Mutating a minibinder against a tick cap-binding protein

The target is the putative cap-binding subunit of translation initiation factor 4F from Ixodes, and the binder has 63 residues.

Target sequence: MADSDGDGFEDATQVQINHTDHDGFADLQVDFAEEISVPLQTKWTFWVDKTESRGISAAQYEANLKKIYTVNTVQGFWAVFNNIPDVAELKLRYTYHLMRGDRRPLWEDAGNRRGGTWRVKCSKRDSPLVWKELLLAAIGEQFTEDVAQGDEVCGVSVCVRDKDDILQIWNVDSRLSEGSTVLSKAHRLLPNVSFLAEFYKREYGLLCDFRASTL

Starting design: MKTIREIAKEYIEEFGKNLEFEEAFDILFDNFPDEMDSDTVITKEDMELLVEAAREEYDKLKQ

Computed backbone of the complex, before any changes:
Amino acid sequence: MADSDGDGFEDATQVQINHTDHDGFADLQVDFAEEISVPLQTKWTFWVDKTESRGISAAQYEANLKKIYTVNTVQGFWAVFNNIPDVAELKLRYTYHLMRGDRRPLWEDAGNRRGGTWRVKCSKRDSPLVWKELLLAAIGEQFTEDVAQGDEVCGVSVCVRDKDDILQIWNVDSRLSEGSTVLSKAHRLLPNVSFLAEFYKREYGLLCDFRASTL
Amino acid sequence: MKTIREIAKEYIEEFGKNLEFEEAFDILFDNFPDEMDSDTVITKEDMELLVEAAREEYDKLKQ
Repeated sequence: MADSDGDGFEDATQVQINHTDHDGFADLQVDFAEEISVPLQTKWTFWVDKTESRGISAAQYEANLKKIYTVNTVQGFWAVFNNIPDVAELKLRYTYHLMRGDRRPLWEDAGNRRGGTWRVKCSKRDSPLVWKELLLAAIGEQFTEDVAQGDEVCGVSVCVRDKDDILQIWNVDSRLSEGSTVLSKAHRLLPNVSFLAEFYKREYGLLCDFRASTL
Repeated sequence: MKTIREIAKEYIEEFGKNLEFEEAFDILFDNFPDEMDSDTVITKEDMELLVEAAREEYDKLKQ
């Protein structure tokens, strides 16, 4: 995106000049945006990548990682979400991420090495809804009471896979994941979705701790 | 449909010779959902078996 006018996103709804050309809609949004421009607690960045099926190097993964846009308001979030392809339109092995701040979805980055992910498997019919609901919970800080003190949800991902899709919720400290209620919260947000698998995976170092048993 | 033990054997034989267990298992773990049929529930017991089977195959490989 180096040569893209990222600020030229046409459907922004605030006082930005590039949102829709609906005349009555534009007037309403100017007044409404000044009263309802709601800052997010932190910035969040959308990323997209293609995850190879087997054994790719960190360098190859990083080469396929692309930043989409960083948002800092509820309105900004929707401007991006509504204008990127829906999960159902993504090709096999593509992944969207929404990461807190400027955090990259790279497991070798220092900020991610101590963390991990809660992972859920769901049908392709359900994954667009699960993705959306988890994003809203993340930017709305709905997981604060579900993680231990000193831990933090720092990202959400949706991975398009061959059979079913994988949703991931990232935390900063995998040692603090035991006893968390993050997946219980996800179930409450999504009562009509069948979670075909649920487990926790450390991103680095510790392979065989049976963390699936705490999920 | 392949069993969990067959899946573990395939991945460990492919990746375990040249990688440490943790690295080979991570590849298996990340791809395991694709080895199951659509709408198949993966239980805690299934994941425990996957770990056990992968370790057994790795130990055989390194004998």

All structures and effects here come from computation, not from experiment.

The starting binder has three helices. On helix 2, Asp26 forms a salt bridge with target Lys201, Asp30 with target Arg119, and Asp34 with target Arg93 and Arg161, while Phe29 rests on target Phe199 and Lys201. In the following loop, Ile42 makes a backbone hydrogen bond with target Leu196. Helix 1 meets target Arg54, and helix 3 covers target Phe210.

Each mutant is built from, and compared with, the best design so far, called the parent. Residues belong to the binder unless marked as the target's.

1. Q: Loop residue Met36 grazes target Lys121 and Lys163, and Lys44 in helix 3 has no stable partner. What do M36E and K44D do? A: The pair is predicted to be strongly deleterious, leaving no reliable binding pose. Such sparse original contacts do not explain why.

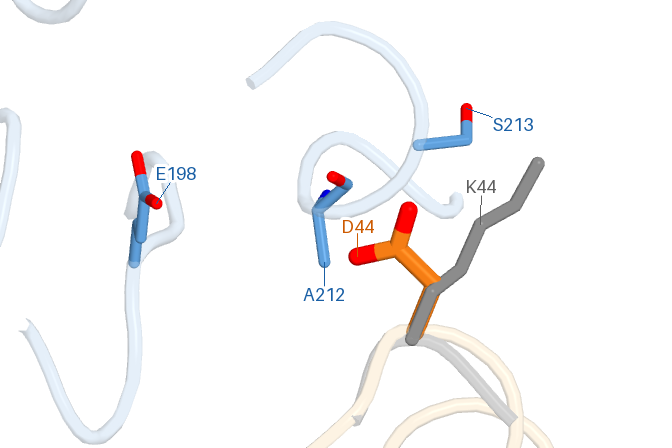
K44D is overlaid on the parent's pose near target Glu198, Ala212 and Ser213, with the old side chain gray, the new one orange and target residues blue. In every panel, a dashed line is a polar contact in that particular model; the description keeps to bonds found in a majority of the models.

2. Q: Pro33 in helix 2 lies against target Ile166. How does P33L fare? A: It is predicted to be beneficial and becomes the parent. Leu33 packs against target Phe199, and its backbone hydrogen-bonds to target Lys121. Asp30 switches its salt bridge from target Arg119 to Arg161, and Asp37 gains one with target Lys163. Leucine probably suits both the helix and this hydrophobic patch better than proline.

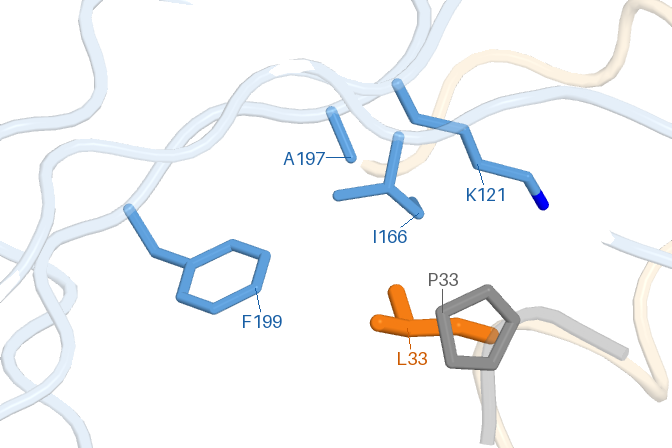
P33L is shown with target Lys121, Ile166, Ala197 and Phe199.

3. Q: Asp34 pairs with target Arg93 and Arg161, Ile42 lies along target Leu196 and Ala197, and Glu45 brushes target Leu215. What follows from D34E, I42V and E45L? A: The prediction is strongly deleterious, with no dependable pose. Glutamate keeps the charge but may be too long, although any of the three could be responsible.

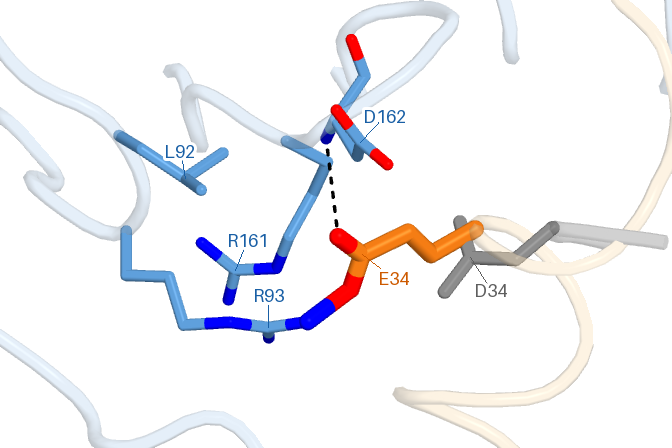
D34E is shown with target Arg93, Arg161 and Asp162.

4. Q: Val51 in helix 3 touches target Phe210. What is the effect of V51Y? A: It is predicted to be deleterious. Tyr51 still meets that ring, but Thr43 and Lys44 lose target Leu215. In this parent, the extra bulk may shift helix 3.

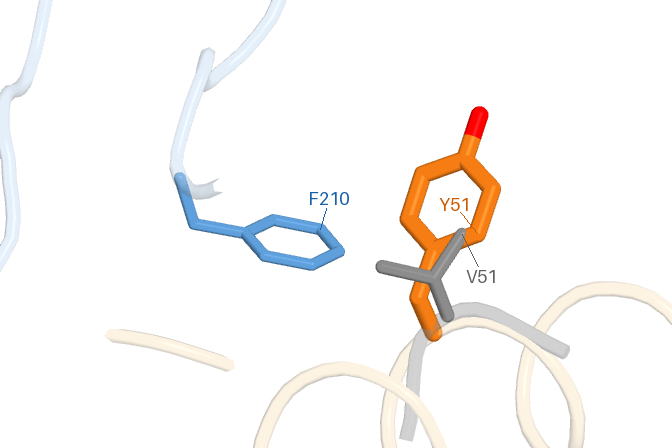
V51Y is shown beside target Phe210.

5. Q: Loop residue Asp39 sits near the like-charged target Asp164, and Met47 in helix 3 rests on target Phe210. How do D39S and M47Y compare? A: Together they are predicted to be deleterious. The like-charge pairing disappears, and Tyr47 adds a hydrogen bond to the backbone of target Cys208. Losing the contacts with target Leu215 and the salt bridge to target Lys163 may outweigh those gains.

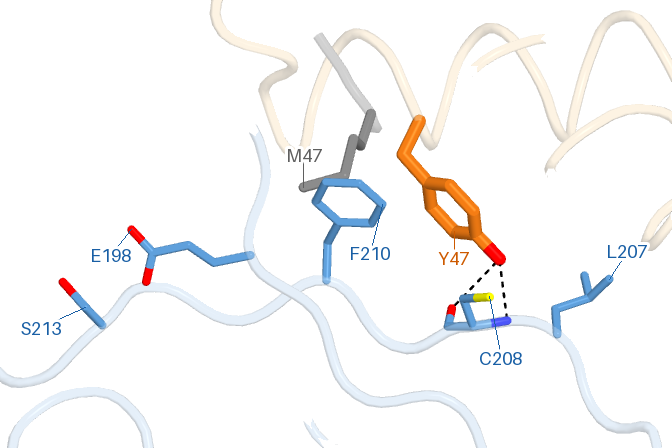
M47Y is shown with target Leu207, Cys208 and Phe210.

6. Q: Thr40 in the loop only skims target Leu196. What does T40K do? A: A deleterious effect is predicted. Lys40 is just as peripheral, and Val41 gains contact with target Leu196, but Asp37 loses its salt bridge. Any cost is probably indirect, through the loop's shape.

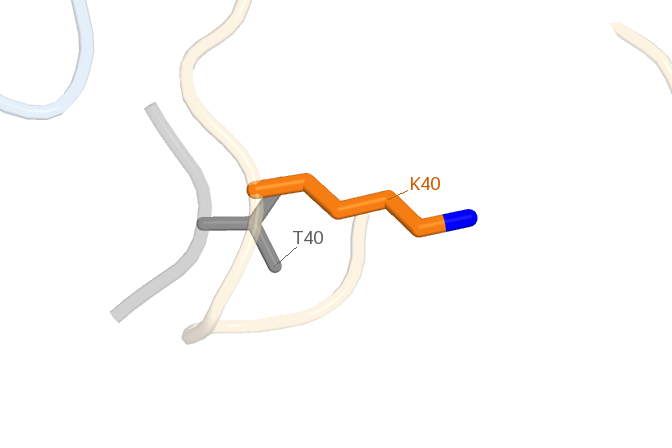
T40K is shown with no target residue near enough to draw.

7. Q: Glu22 touches target Leu206, while Phe25 and Met47 both press on target Phe210. What happens with E22S, F25L and M47K? A: No trustworthy pose emerges, and the set is predicted to be highly deleterious. Removing a ring and adding a charge may spoil the hydrophobic cluster, though neither change is tested alone.

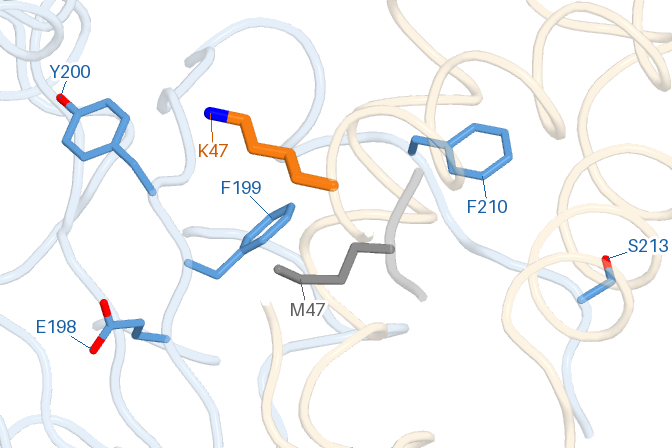
M47K is shown with target Glu198, Phe199 and Phe210.

8. Q: Asp26 in helix 2 forms a salt bridge with target Lys201. How does D26L fare? A: It is predicted to be strongly deleterious, and the placement becomes uncertain. Leucine gives up the charge pair, apparently without enough packing to compensate.

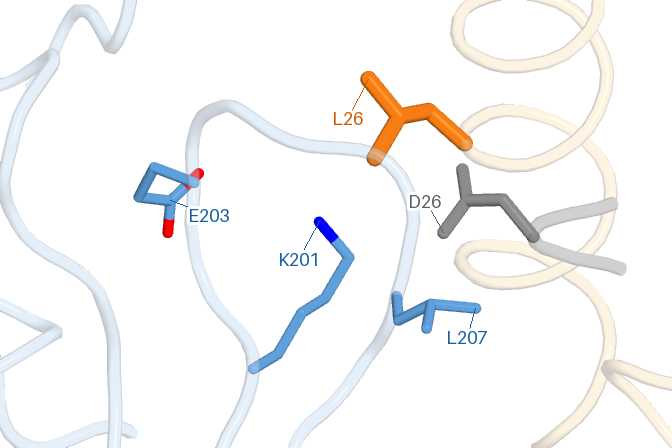
D26L is shown with target Lys201, Glu203 and Leu207.

9. Q: Asp26 and Asp37 pair with target Lys201 and Lys163 respectively, and Thr40 skims target Leu196. What about D26N, D37E and T40K? A: The combination is predicted to be severely deleterious. Asn26 keeps a hydrogen bond to target Lys201, while Glu37 and Lys40 make only glancing contact. Two salt bridges go with little in return, which may account for the drop.

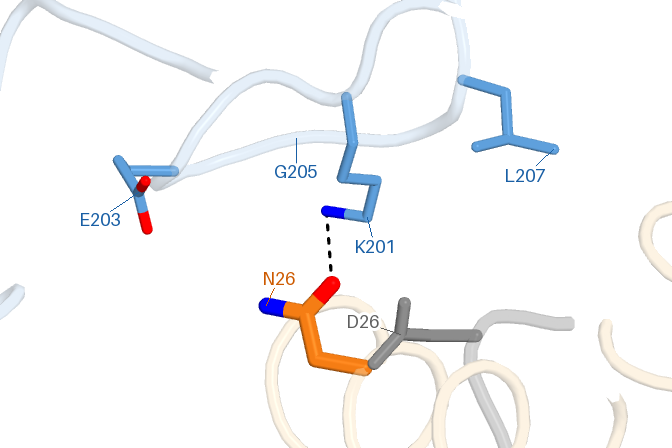
D26N is shown with target Lys201, Glu203 and Leu207.

10. Q: Asp34 in helix 2 engages target Arg93 and Arg161. What does D34N do? A: This mutation alone is predicted to be strongly deleterious, with no credible pose. Asparagine is similar in size but uncharged, so the negative charge probably matters between these arginines.

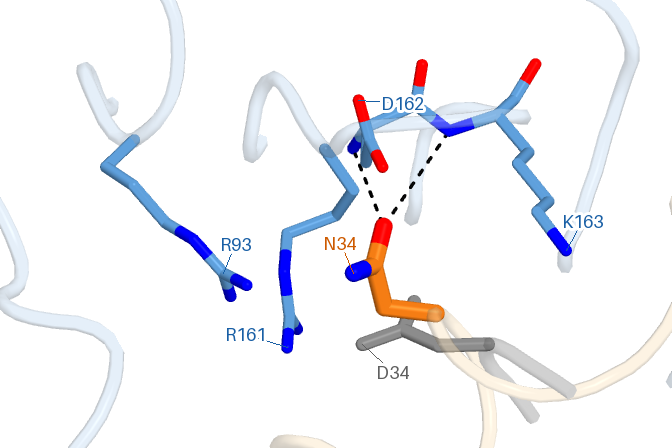
D34N is shown with target Arg93, Arg161 and Asp162.

11. Q: Phe29 contacts target Phe199, Cys208 and Phe210, Asp30 pairs with target Arg161, and Val41 grazes target Leu196. What comes of F29H, D30N and V41M? A: The mutant lacks a convincing pose and is predicted to be highly deleterious. A more polar ring and a lost charge are both plausible causes, and they cannot be separated here.

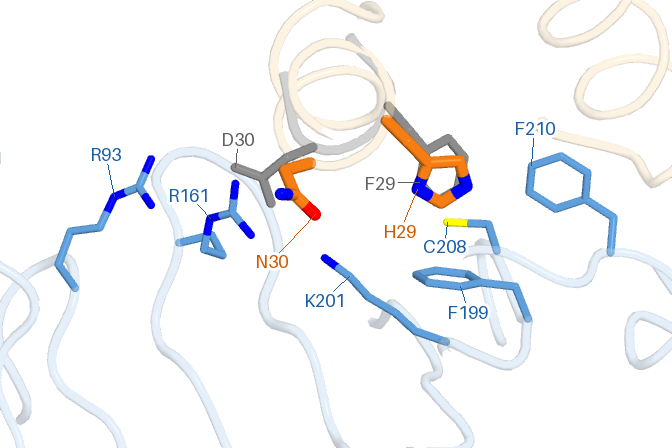
F29H and D30N are overlaid on the parent's pose near target Arg93, Arg161, Phe199 and Phe210.

12. Q: Leu33 packs against target Phe199, with a backbone hydrogen bond to target Lys121. How does L33M compare? A: It is predicted to be strongly deleterious. Met33 retains both contacts and also reaches target Ile166, while Thr43 and Lys44 release target Leu215. The contacts hardly explain so large a drop, but branched leucine may fit more precisely.

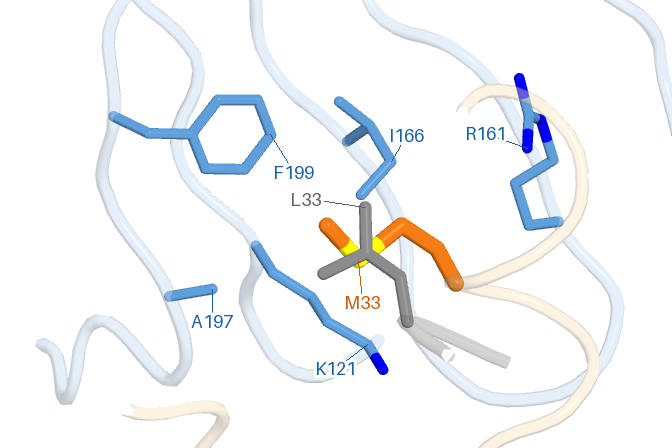
L33M is shown with target Lys121, Ile166 and Phe199.

13. Q: Asp34 pairs with the two target arginines, Lys44 and Val51 touch target Phe210, and Lys44 also bonds backbone to backbone with target Leu215. What do D34E, K44Y and V51Q do? A: They are predicted to be severely deleterious, with no reliable pose. D34E is shared with mutant 3, which makes it a suspect without isolating it.

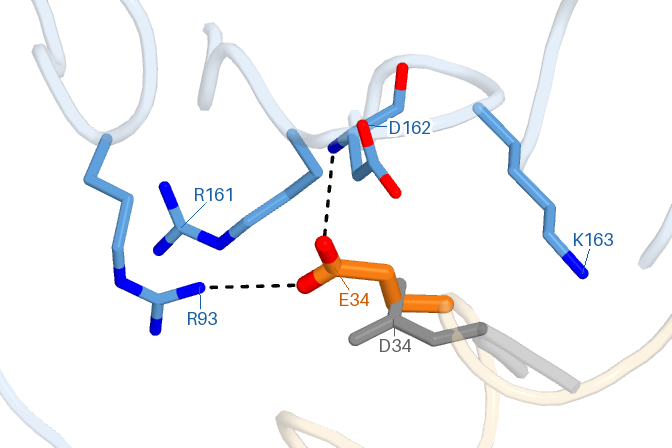
D34E is shown with target Arg93, Arg161 and Lys163.

14. Q: Phe25 and Met47 lie on target Phe210, and Asp34 meets target Arg93 and Arg161. How do F25I, D34W and M47F fare? A: The predicted effect is strongly deleterious, and the pose is unresolved. Given mutant 10, losing the charge at 34 could be enough.

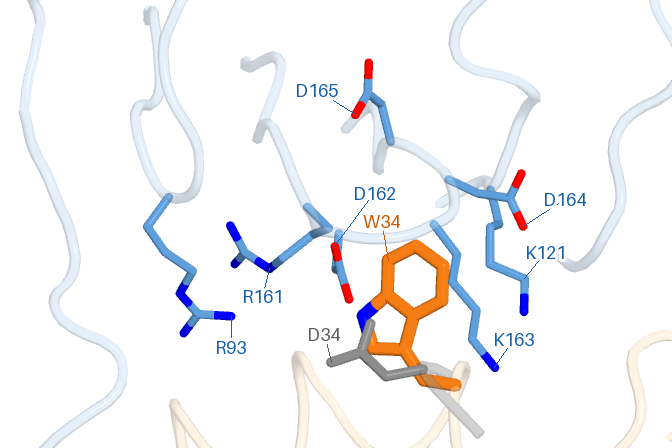
D34W is shown with target Arg93, Lys121, Arg161 and Asp164.

15. Q: Glu22 touches target Leu206, Leu33 target Phe199, and Lys44 target Phe210 and Leu215. What follows from E22D, L33A and K44E? A: This trio is predicted to be highly deleterious and yields no dependable pose. Alanine may underfill the site at 33. An acid at 44, also present in mutant 1, may be repelled by nearby target Glu198.

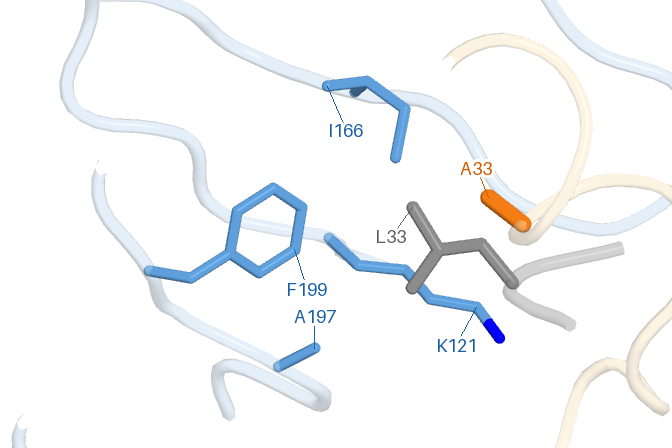
L33A is shown with target Lys121, Ile166 and Phe199.

16. Q: In the loop, Met36 grazes target Lys121 and Lys163, and Asp37 pairs with the latter. What do M36Q and D37P do? A: The pair is predicted to be beneficial and is carried forward. Both new residues touch the target only lightly, and the salt bridge is gone, so contacts do not explain the gain. Proline may stiffen the loop, or glutamine may suit an exposed site.

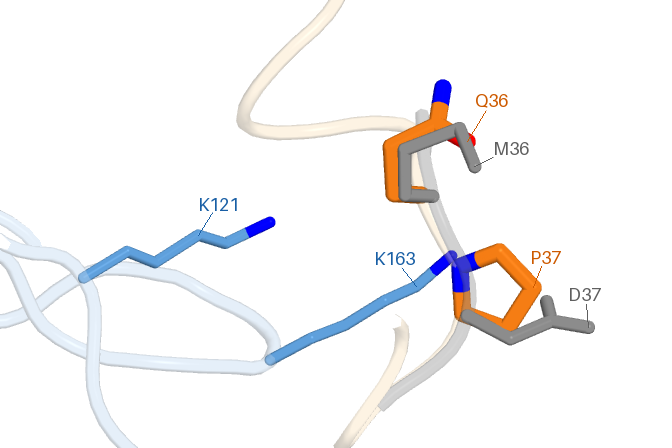
M36Q and D37P are shown with target Lys121 and Lys163.

17. Q: Asp26 pairs with target Lys201, Thr40 skims target Leu196, and Val51 touches target Phe210. What comes of D26W, T40K and V51Y? A: They are predicted to be beneficial, and all three are kept. Trp26 spreads over target Phe199, Lys201 and Cys208, while Lys40 and Tyr51 keep their predecessors' contacts. Ser38 gains a hydrogen bond to target Asp164, and Asp39 no longer sits near that acid. T40K and V51Y each set back an earlier parent, so the likeliest contributor is tryptophan, which offers more packing surface than leucine, but it is never tested alone.

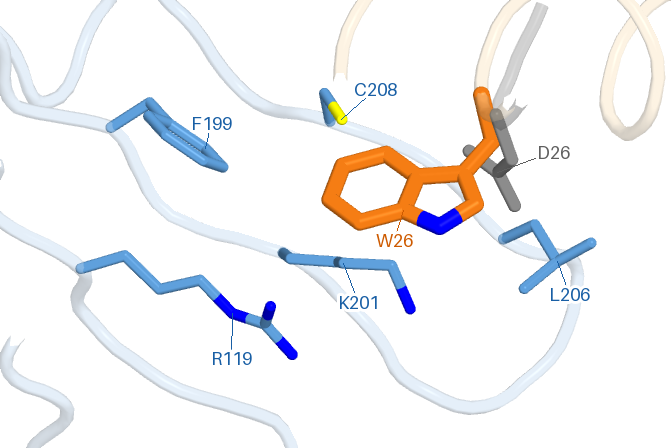
D26W is shown with target Phe199, Lys201 and Cys208.

Mutant 17 is the best design overall, predicted to be far better than the start and with a confidently modelled interface. It carries D26W, P33L, M36Q, D37P, T40K and V51Y.

Final design: MKTIREIAKEYIEEFGKNLEFEEAFWILFDNFLDEQPSDKVITKEDMELLYEAAREEYDKLKQ

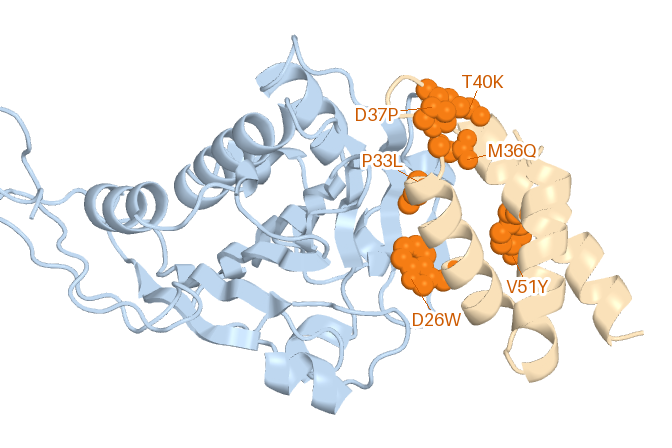
The final complex has the target in pale blue, the binder in pale orange and the side chains that differ from the start as orange spheres.

For this target, the predictions favor a hydrophobic face with an acidic edge. Phe25, Trp26, Phe29, Leu33 and Met47 cover the patch formed by target Phe199, Cys208 and Phe210, and Tyr51 joins them at its rim. Asp30 and Asp34 pair with target Arg93 and Arg161. Backbone hydrogen bonds tie Ile42 to target Leu196 and Lys44 to target Leu215, while the loop at 36 and 37 can manage without a salt bridge.

The predictions most directly favor aspartate at 34 and leucine at 33, and argue against asparagine at 34, methionine at 33 and leucine at 26. Position 26 appears to want either an acid or a large aromatic ring. Evidence from combined mutations also cautions, less firmly, against glutamate at 34, acids at 44, replacing the phenylalanines at 25 and 29, or putting a charge at 47.